Interviewer: What is the target, and where is its site?

Designer: It is an HTH gntR-type domain-containing protein from Actinomycetes. The site spans helices and loops, with hydrophobic side chains bordered by charged ones.

Interviewer: The target sequence is: MPDTTAPLFRQIATLIEDLIVDGTLKPGDRAPSINELAAFHRINPATARKGLGVLFDAHILFKRPGIGMFVTDDAPRLARERREAAFTASFLVPLVDESIKLGLTHSYVHALLDQVAESRGLYR

The starting 83-residue minibinder is: SDDFDFDDAGFEDMDDILAAHDAGGDPKETLRRLLRSLLNRAAYARKQKNPSPAMRAYLPRALPLLADMLGDFIRRHRAALLQ

Designer: All structures and binding effects here are computed, not measured. Each variant is compared with the reference, the best design so far.

Interviewer: Does p.Asp13Ile in the binder weaken or strengthen binding?

Designer: It strengthens predicted binding and becomes the reference. This loop aspartate lies against target Ile43, while isoleucine also reaches target Arg42. A nonpolar side chain may suit that surface better, although some contacts elsewhere disappear.

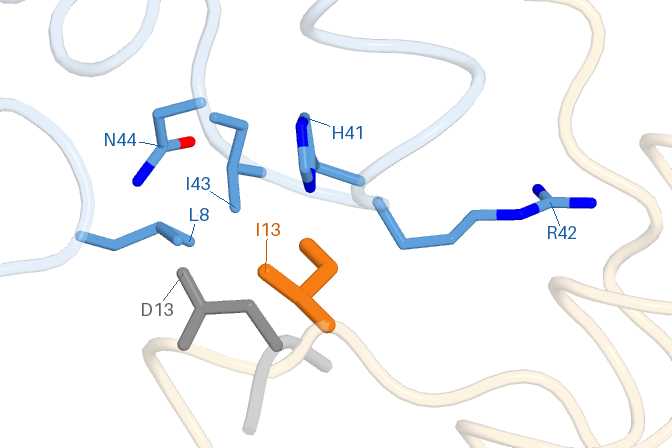
Position 13 in p.Asp13Ile, with the old side chain gray, the new one orange, and target residues including Arg42 and Ile43 blue. These views use one predicted model apiece and draw its polar contacts as dashes; a bond that most other predictions lack is treated as absent in the text.

Interviewer: Summarise the binding consequence of p.Leu63Tyr.

Designer: Reduced binding is predicted, so leucine stays. Both side chains meet target Phe40 from helix 4, but binder Tyr44 loses its contact with that ring, suggesting that the bulkier residue crowds the patch.

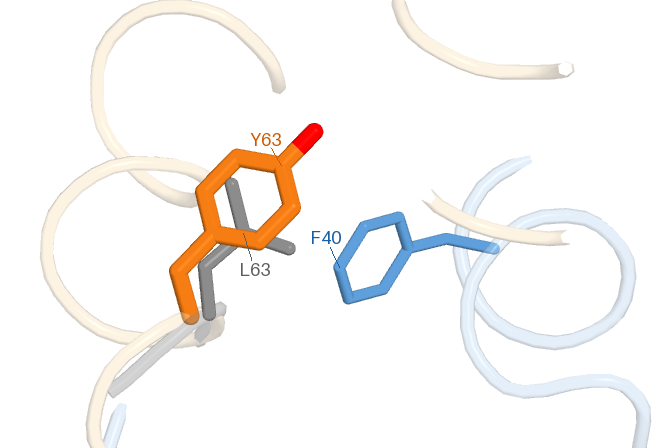
The p.Leu63Tyr substitution beside target Phe40.

Interviewer: True or false: p.Arg61Glu would outperform the reference.

Designer: False, it is predicted to underperform badly. Arg61, on helix 4, rests against target Leu19 and forms a salt bridge with target Asp22. Glutamate could repel that aspartate, but the variant cannot be placed reliably.

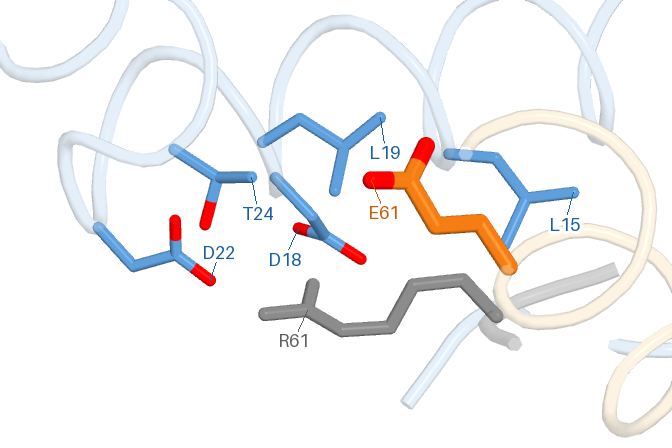
The p.Arg61Glu variant overlaid on the earlier pose, near target Leu19 and Asp22.

Interviewer: Before I order p.Tyr58Leu with p.Asp72His, does the pair hurt binding?

Designer: Yes, predicted binding suffers greatly, and the docking becomes uncertain. On helix 4, Tyr58 nestles among target Leu15, Ile16, Leu19, Pro32 and Leu37 and hydrogen-bonds to target His41, whereas Asp72 only grazes target Thr4. Losing tyrosine seems the likelier cause, though neither substitution is isolated.

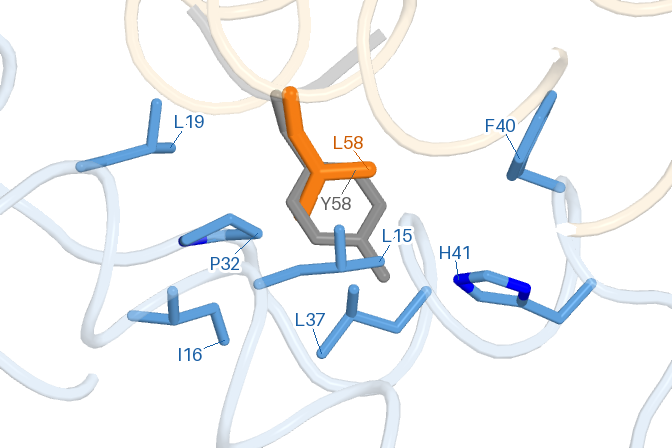
The p.Tyr58Leu substitution among target Leu15, Leu19, Pro32 and His41.

Interviewer: Would p.Arg61Ala disrupt binding?

Designer: Yes, modelled binding is severely disrupted, with no dependable arrangement. Alanine introduces no repelling charge, so simply losing arginine's contacts with target Leu19 and Asp22 appears costly.

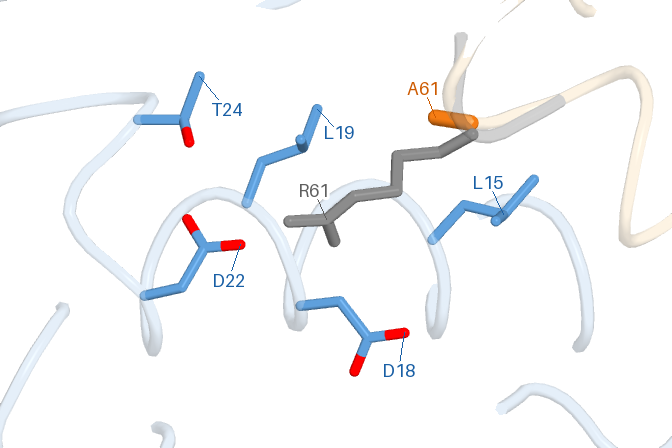
The p.Arg61Ala variant overlaid on the earlier pose, near target Leu19 and Asp22.

Interviewer: Is p.Met55Val worth synthesizing for tighter binding?

Designer: No, it is expected to bind worse. Met55, on helix 4, touches target Pro32, Glu36 and Phe40. Short, branched valine may lack the reach or suit the helix poorly, but its placement is too uncertain to tell.

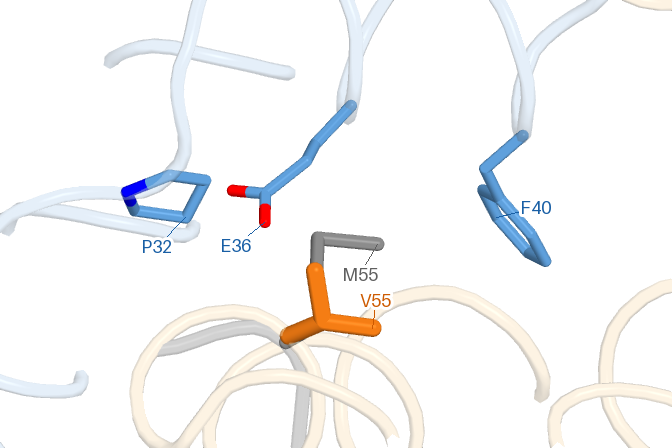
The p.Met55Val substitution beside target Pro32, Glu36 and Phe40.

Interviewer: Does p.Arg61Leu weaken or strengthen binding?

Designer: It sharply weakens predicted binding, leaving no trustworthy pose. Leucine could in principle cover target Leu19 but cannot pair with target Asp22, so hydrophobic bulk alone seems insufficient.

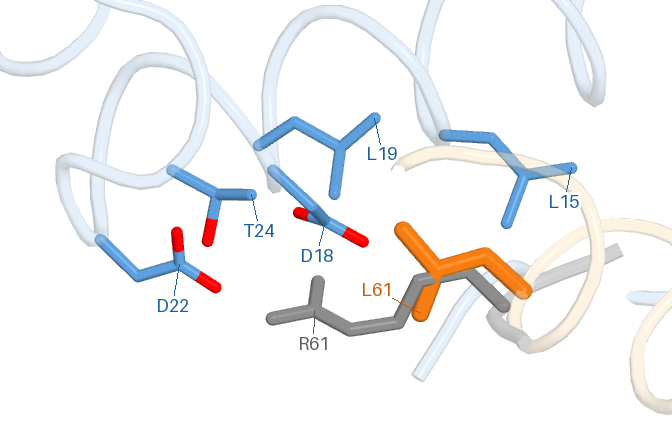
The p.Arg61Leu variant overlaid on the earlier pose, near target Leu19 and Asp22.

Interviewer: Summarise the consequence of p.Leu65His with p.Asp68Ser.

Designer: Greatly enhanced binding is predicted, and both helix 4 substitutions join the reference. His65 keeps leucine's contacts with target Pro2, Thr4 and Leu15, and turns the contact with target Gln11 into a hydrogen bond. Position 68 loses its negative charge but only brushes target Met1 and Thr4 either way. Neither substitution can take sole credit.

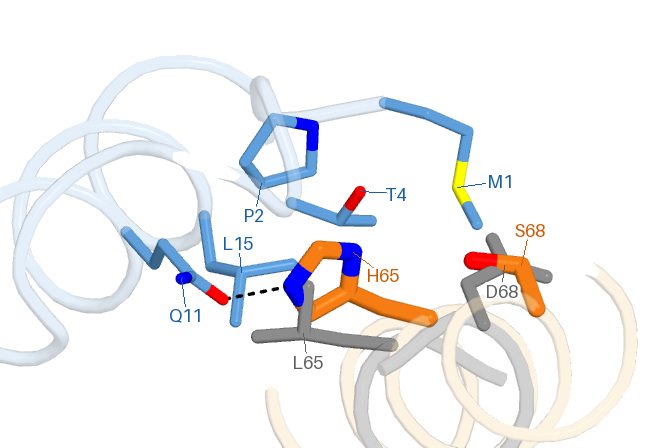
The p.Leu65His and p.Asp68Ser substitutions near target Met1, Thr4, Gln11 and Leu15.

Interviewer: True or false: p.Arg61Ala, made on this new reference, would outperform it.

Designer: False, it is computed to fall far short. The binder shifts, and alanine makes no lasting contact to replace those with target Leu19 and Asp22.

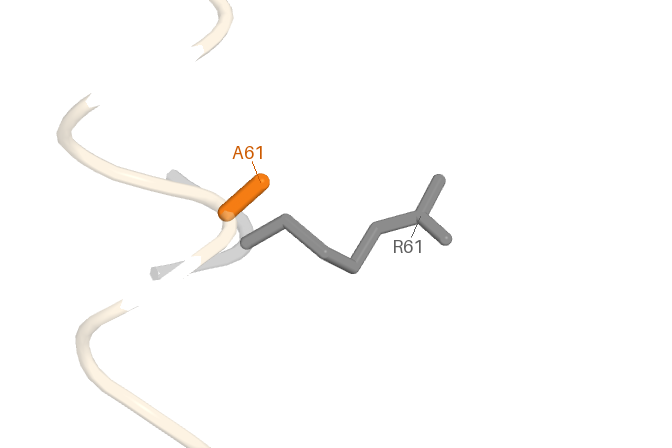
Position 61 in p.Arg61Ala, with the old binder overlaid on the new pose and no target residue close enough to draw.

Interviewer: Before p.Pro64Arg goes on the order sheet, does it hurt binding?

Designer: No, it is predicted to help, and it is carried forward. Either residue only skims target Met1, but replacing proline may steady helix 4. Elsewhere, binder Asp15 gains a hydrogen bond to target Gln11, and binder Arg41 gains one to the backbone of target Ala39. Some packing is lost, including binder Met55 against target Phe40.

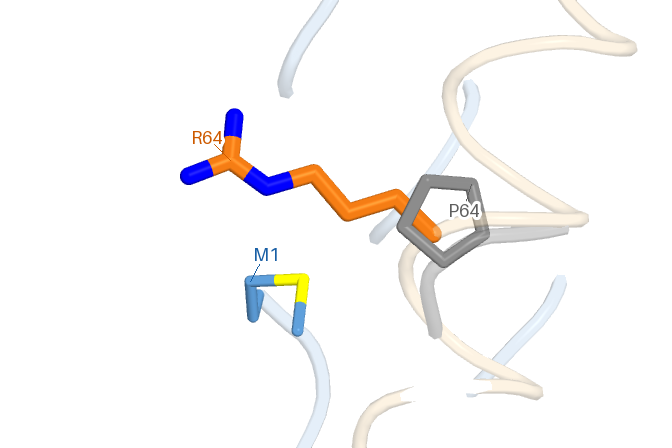
The p.Pro64Arg substitution near target Met1.

Interviewer: Would p.His65Phe disrupt binding?

Designer: No, predicted binding looks undisturbed, and histidine stays. Phenylalanine covers much the same surface without hydrogen-bonding to target Gln11, so that bond appears dispensable. A new one between binder Asp72 and target Thr4 may compensate.

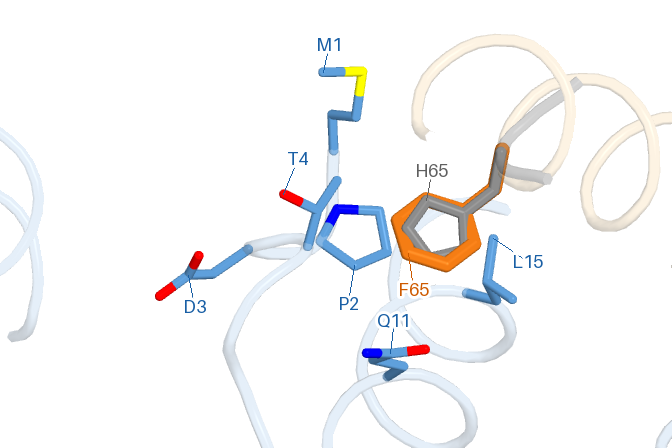
The p.His65Phe substitution beside target Pro2, Thr4, Gln11 and Leu15.

Interviewer: Is p.Asp8Gly with p.Met55Phe worth making for tighter binding?

Designer: Probably not; computed binding looks unchanged. Position 8, in helix 1, bonds to target Arg42 through its backbone, which glycine preserves. Phe55 keeps methionine's contact with target Glu36 and trades target Pro32 for Phe40, perhaps an even exchange.

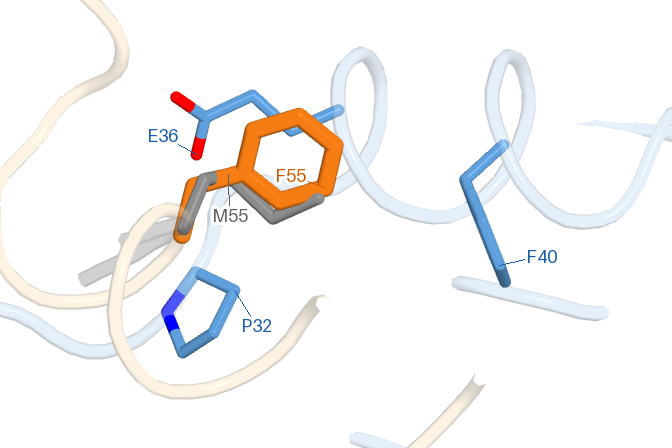
The p.Met55Phe substitution beside target Pro32, Glu36 and Phe40.

Interviewer: Does p.Arg41Asp weaken or strengthen binding?

Designer: Neither; predicted binding is steady, so arginine stays. On helix 3, aspartate turns a like-charge encounter with target Arg42 into a salt bridge, but gives up hydrogen bonds to the backbone of target Ala39 and Phe40. These changes, with others elsewhere, may cancel.

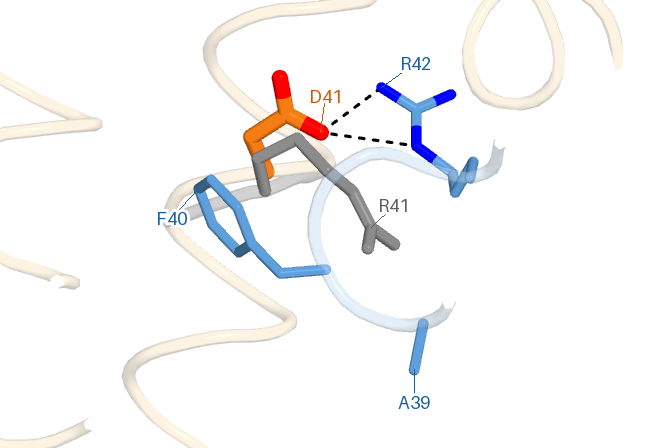
The p.Arg41Asp substitution beside target Ala39, Phe40 and Arg42.

Interviewer: Sum up what p.Phe11Tyr does to binding.

Designer: Unaltered binding is predicted. Either ring at this loop position leans on target Arg42, and the added hydroxyl finds no new partner.

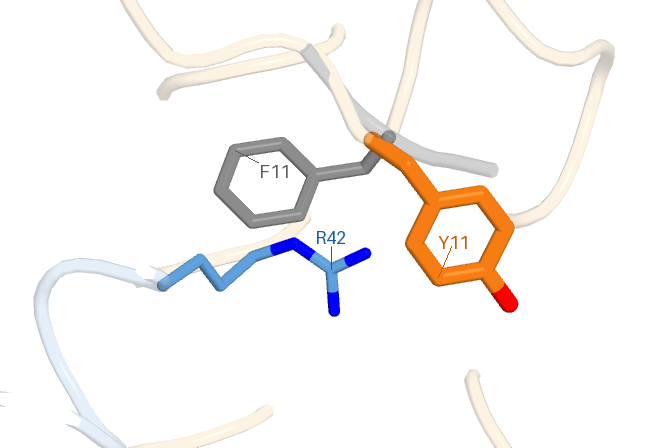
The p.Phe11Tyr substitution beside target Arg42.

Interviewer: True or false: p.Arg61Lys would outperform the reference.

Designer: False, the two are predicted to tie. Lysine retains the contact with target Leu19 and the salt bridge to target Asp22, while also touching target Leu15 and Asp18. Given the losses with glutamate, alanine and leucine, positive charge seems to be what matters.

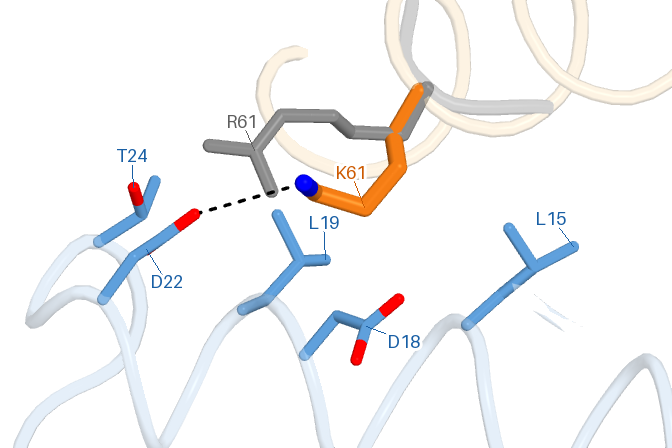
The p.Arg61Lys substitution near target Leu15, Asp18, Leu19 and Asp22.

Interviewer: Before I order p.Tyr44Ile with p.Ser68Val, does that combination hurt binding?

Designer: No, it is essentially neutral in the prediction. On helix 3, Ile44 keeps tyrosine's contact with target Phe40 and exchanges target Ala39 for Arg42. Val68 sits more closely against target Met1 than serine does. Their separate effects remain unknown.

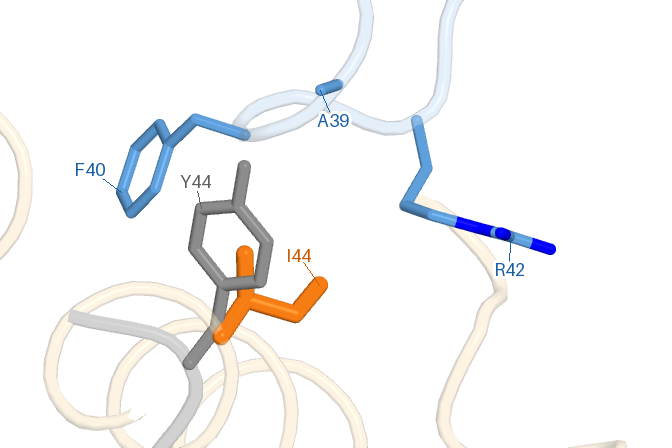
The p.Tyr44Ile substitution beside target Ala39, Phe40 and Arg42.

Interviewer: Would p.Asp15Ile disrupt binding?

Designer: No, modelled binding holds level. Asp15, on helix 2, contacts target Leu8 and hydrogen-bonds to target Gln11, while isoleucine scarcely reaches either. Those contacts may matter little, or a new bond from binder Asp72 to target Thr4 may offset them.

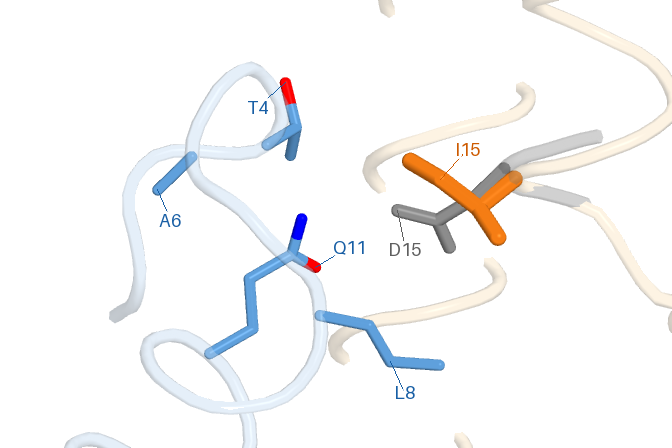
The p.Asp15Ile substitution near target Thr4, Leu8 and Gln11.

Interviewer: Which design ranks best overall?

Designer: The one carrying p.Asp13Ile, p.Pro64Arg, p.Leu65His and p.Asp68Ser. Its interface is confidently modelled, and its predicted binding is far better than the starting design's.

Its sequence is: SDDFDFDDAGFEIMDDILAAHDAGGDPKETLRRLLRSLLNRAAYARKQKNPSPAMRAYLPRALRHLASMLGDFIRRHRAALLQ

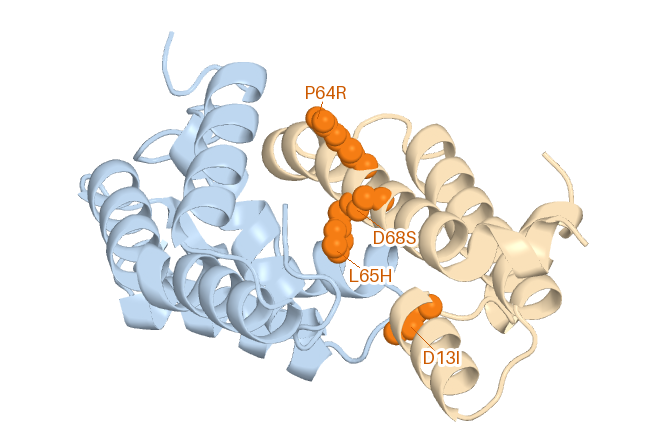
The final complex, with the target pale blue, the binder pale orange, and side chains that differ from the start as orange spheres.

Interviewer: What does this target want from a binder?

Designer: The predictions favor an interface carried by binder helix 4. The clearest preference is arginine or lysine at 61, facing target Asp22. Tyrosine at 58 appears suited to the hydrophobic pocket beside target His41, and position 55 accepts methionine or phenylalanine. Binder Leu59, Ala62, Leu63 and Leu66 give target Phe40 a nonpolar surround.

They also favor isoleucine at binder position 13, arginine over proline at 64, and histidine or phenylalanine at 65 together with an uncharged residue at 68. Binder positions 8, 11, 15, 41 and 44 tolerate the alternatives tried. On these predictions, avoid removing the positive charge at 61, placing valine at 55 or tyrosine at 63, and probably shrinking Tyr58.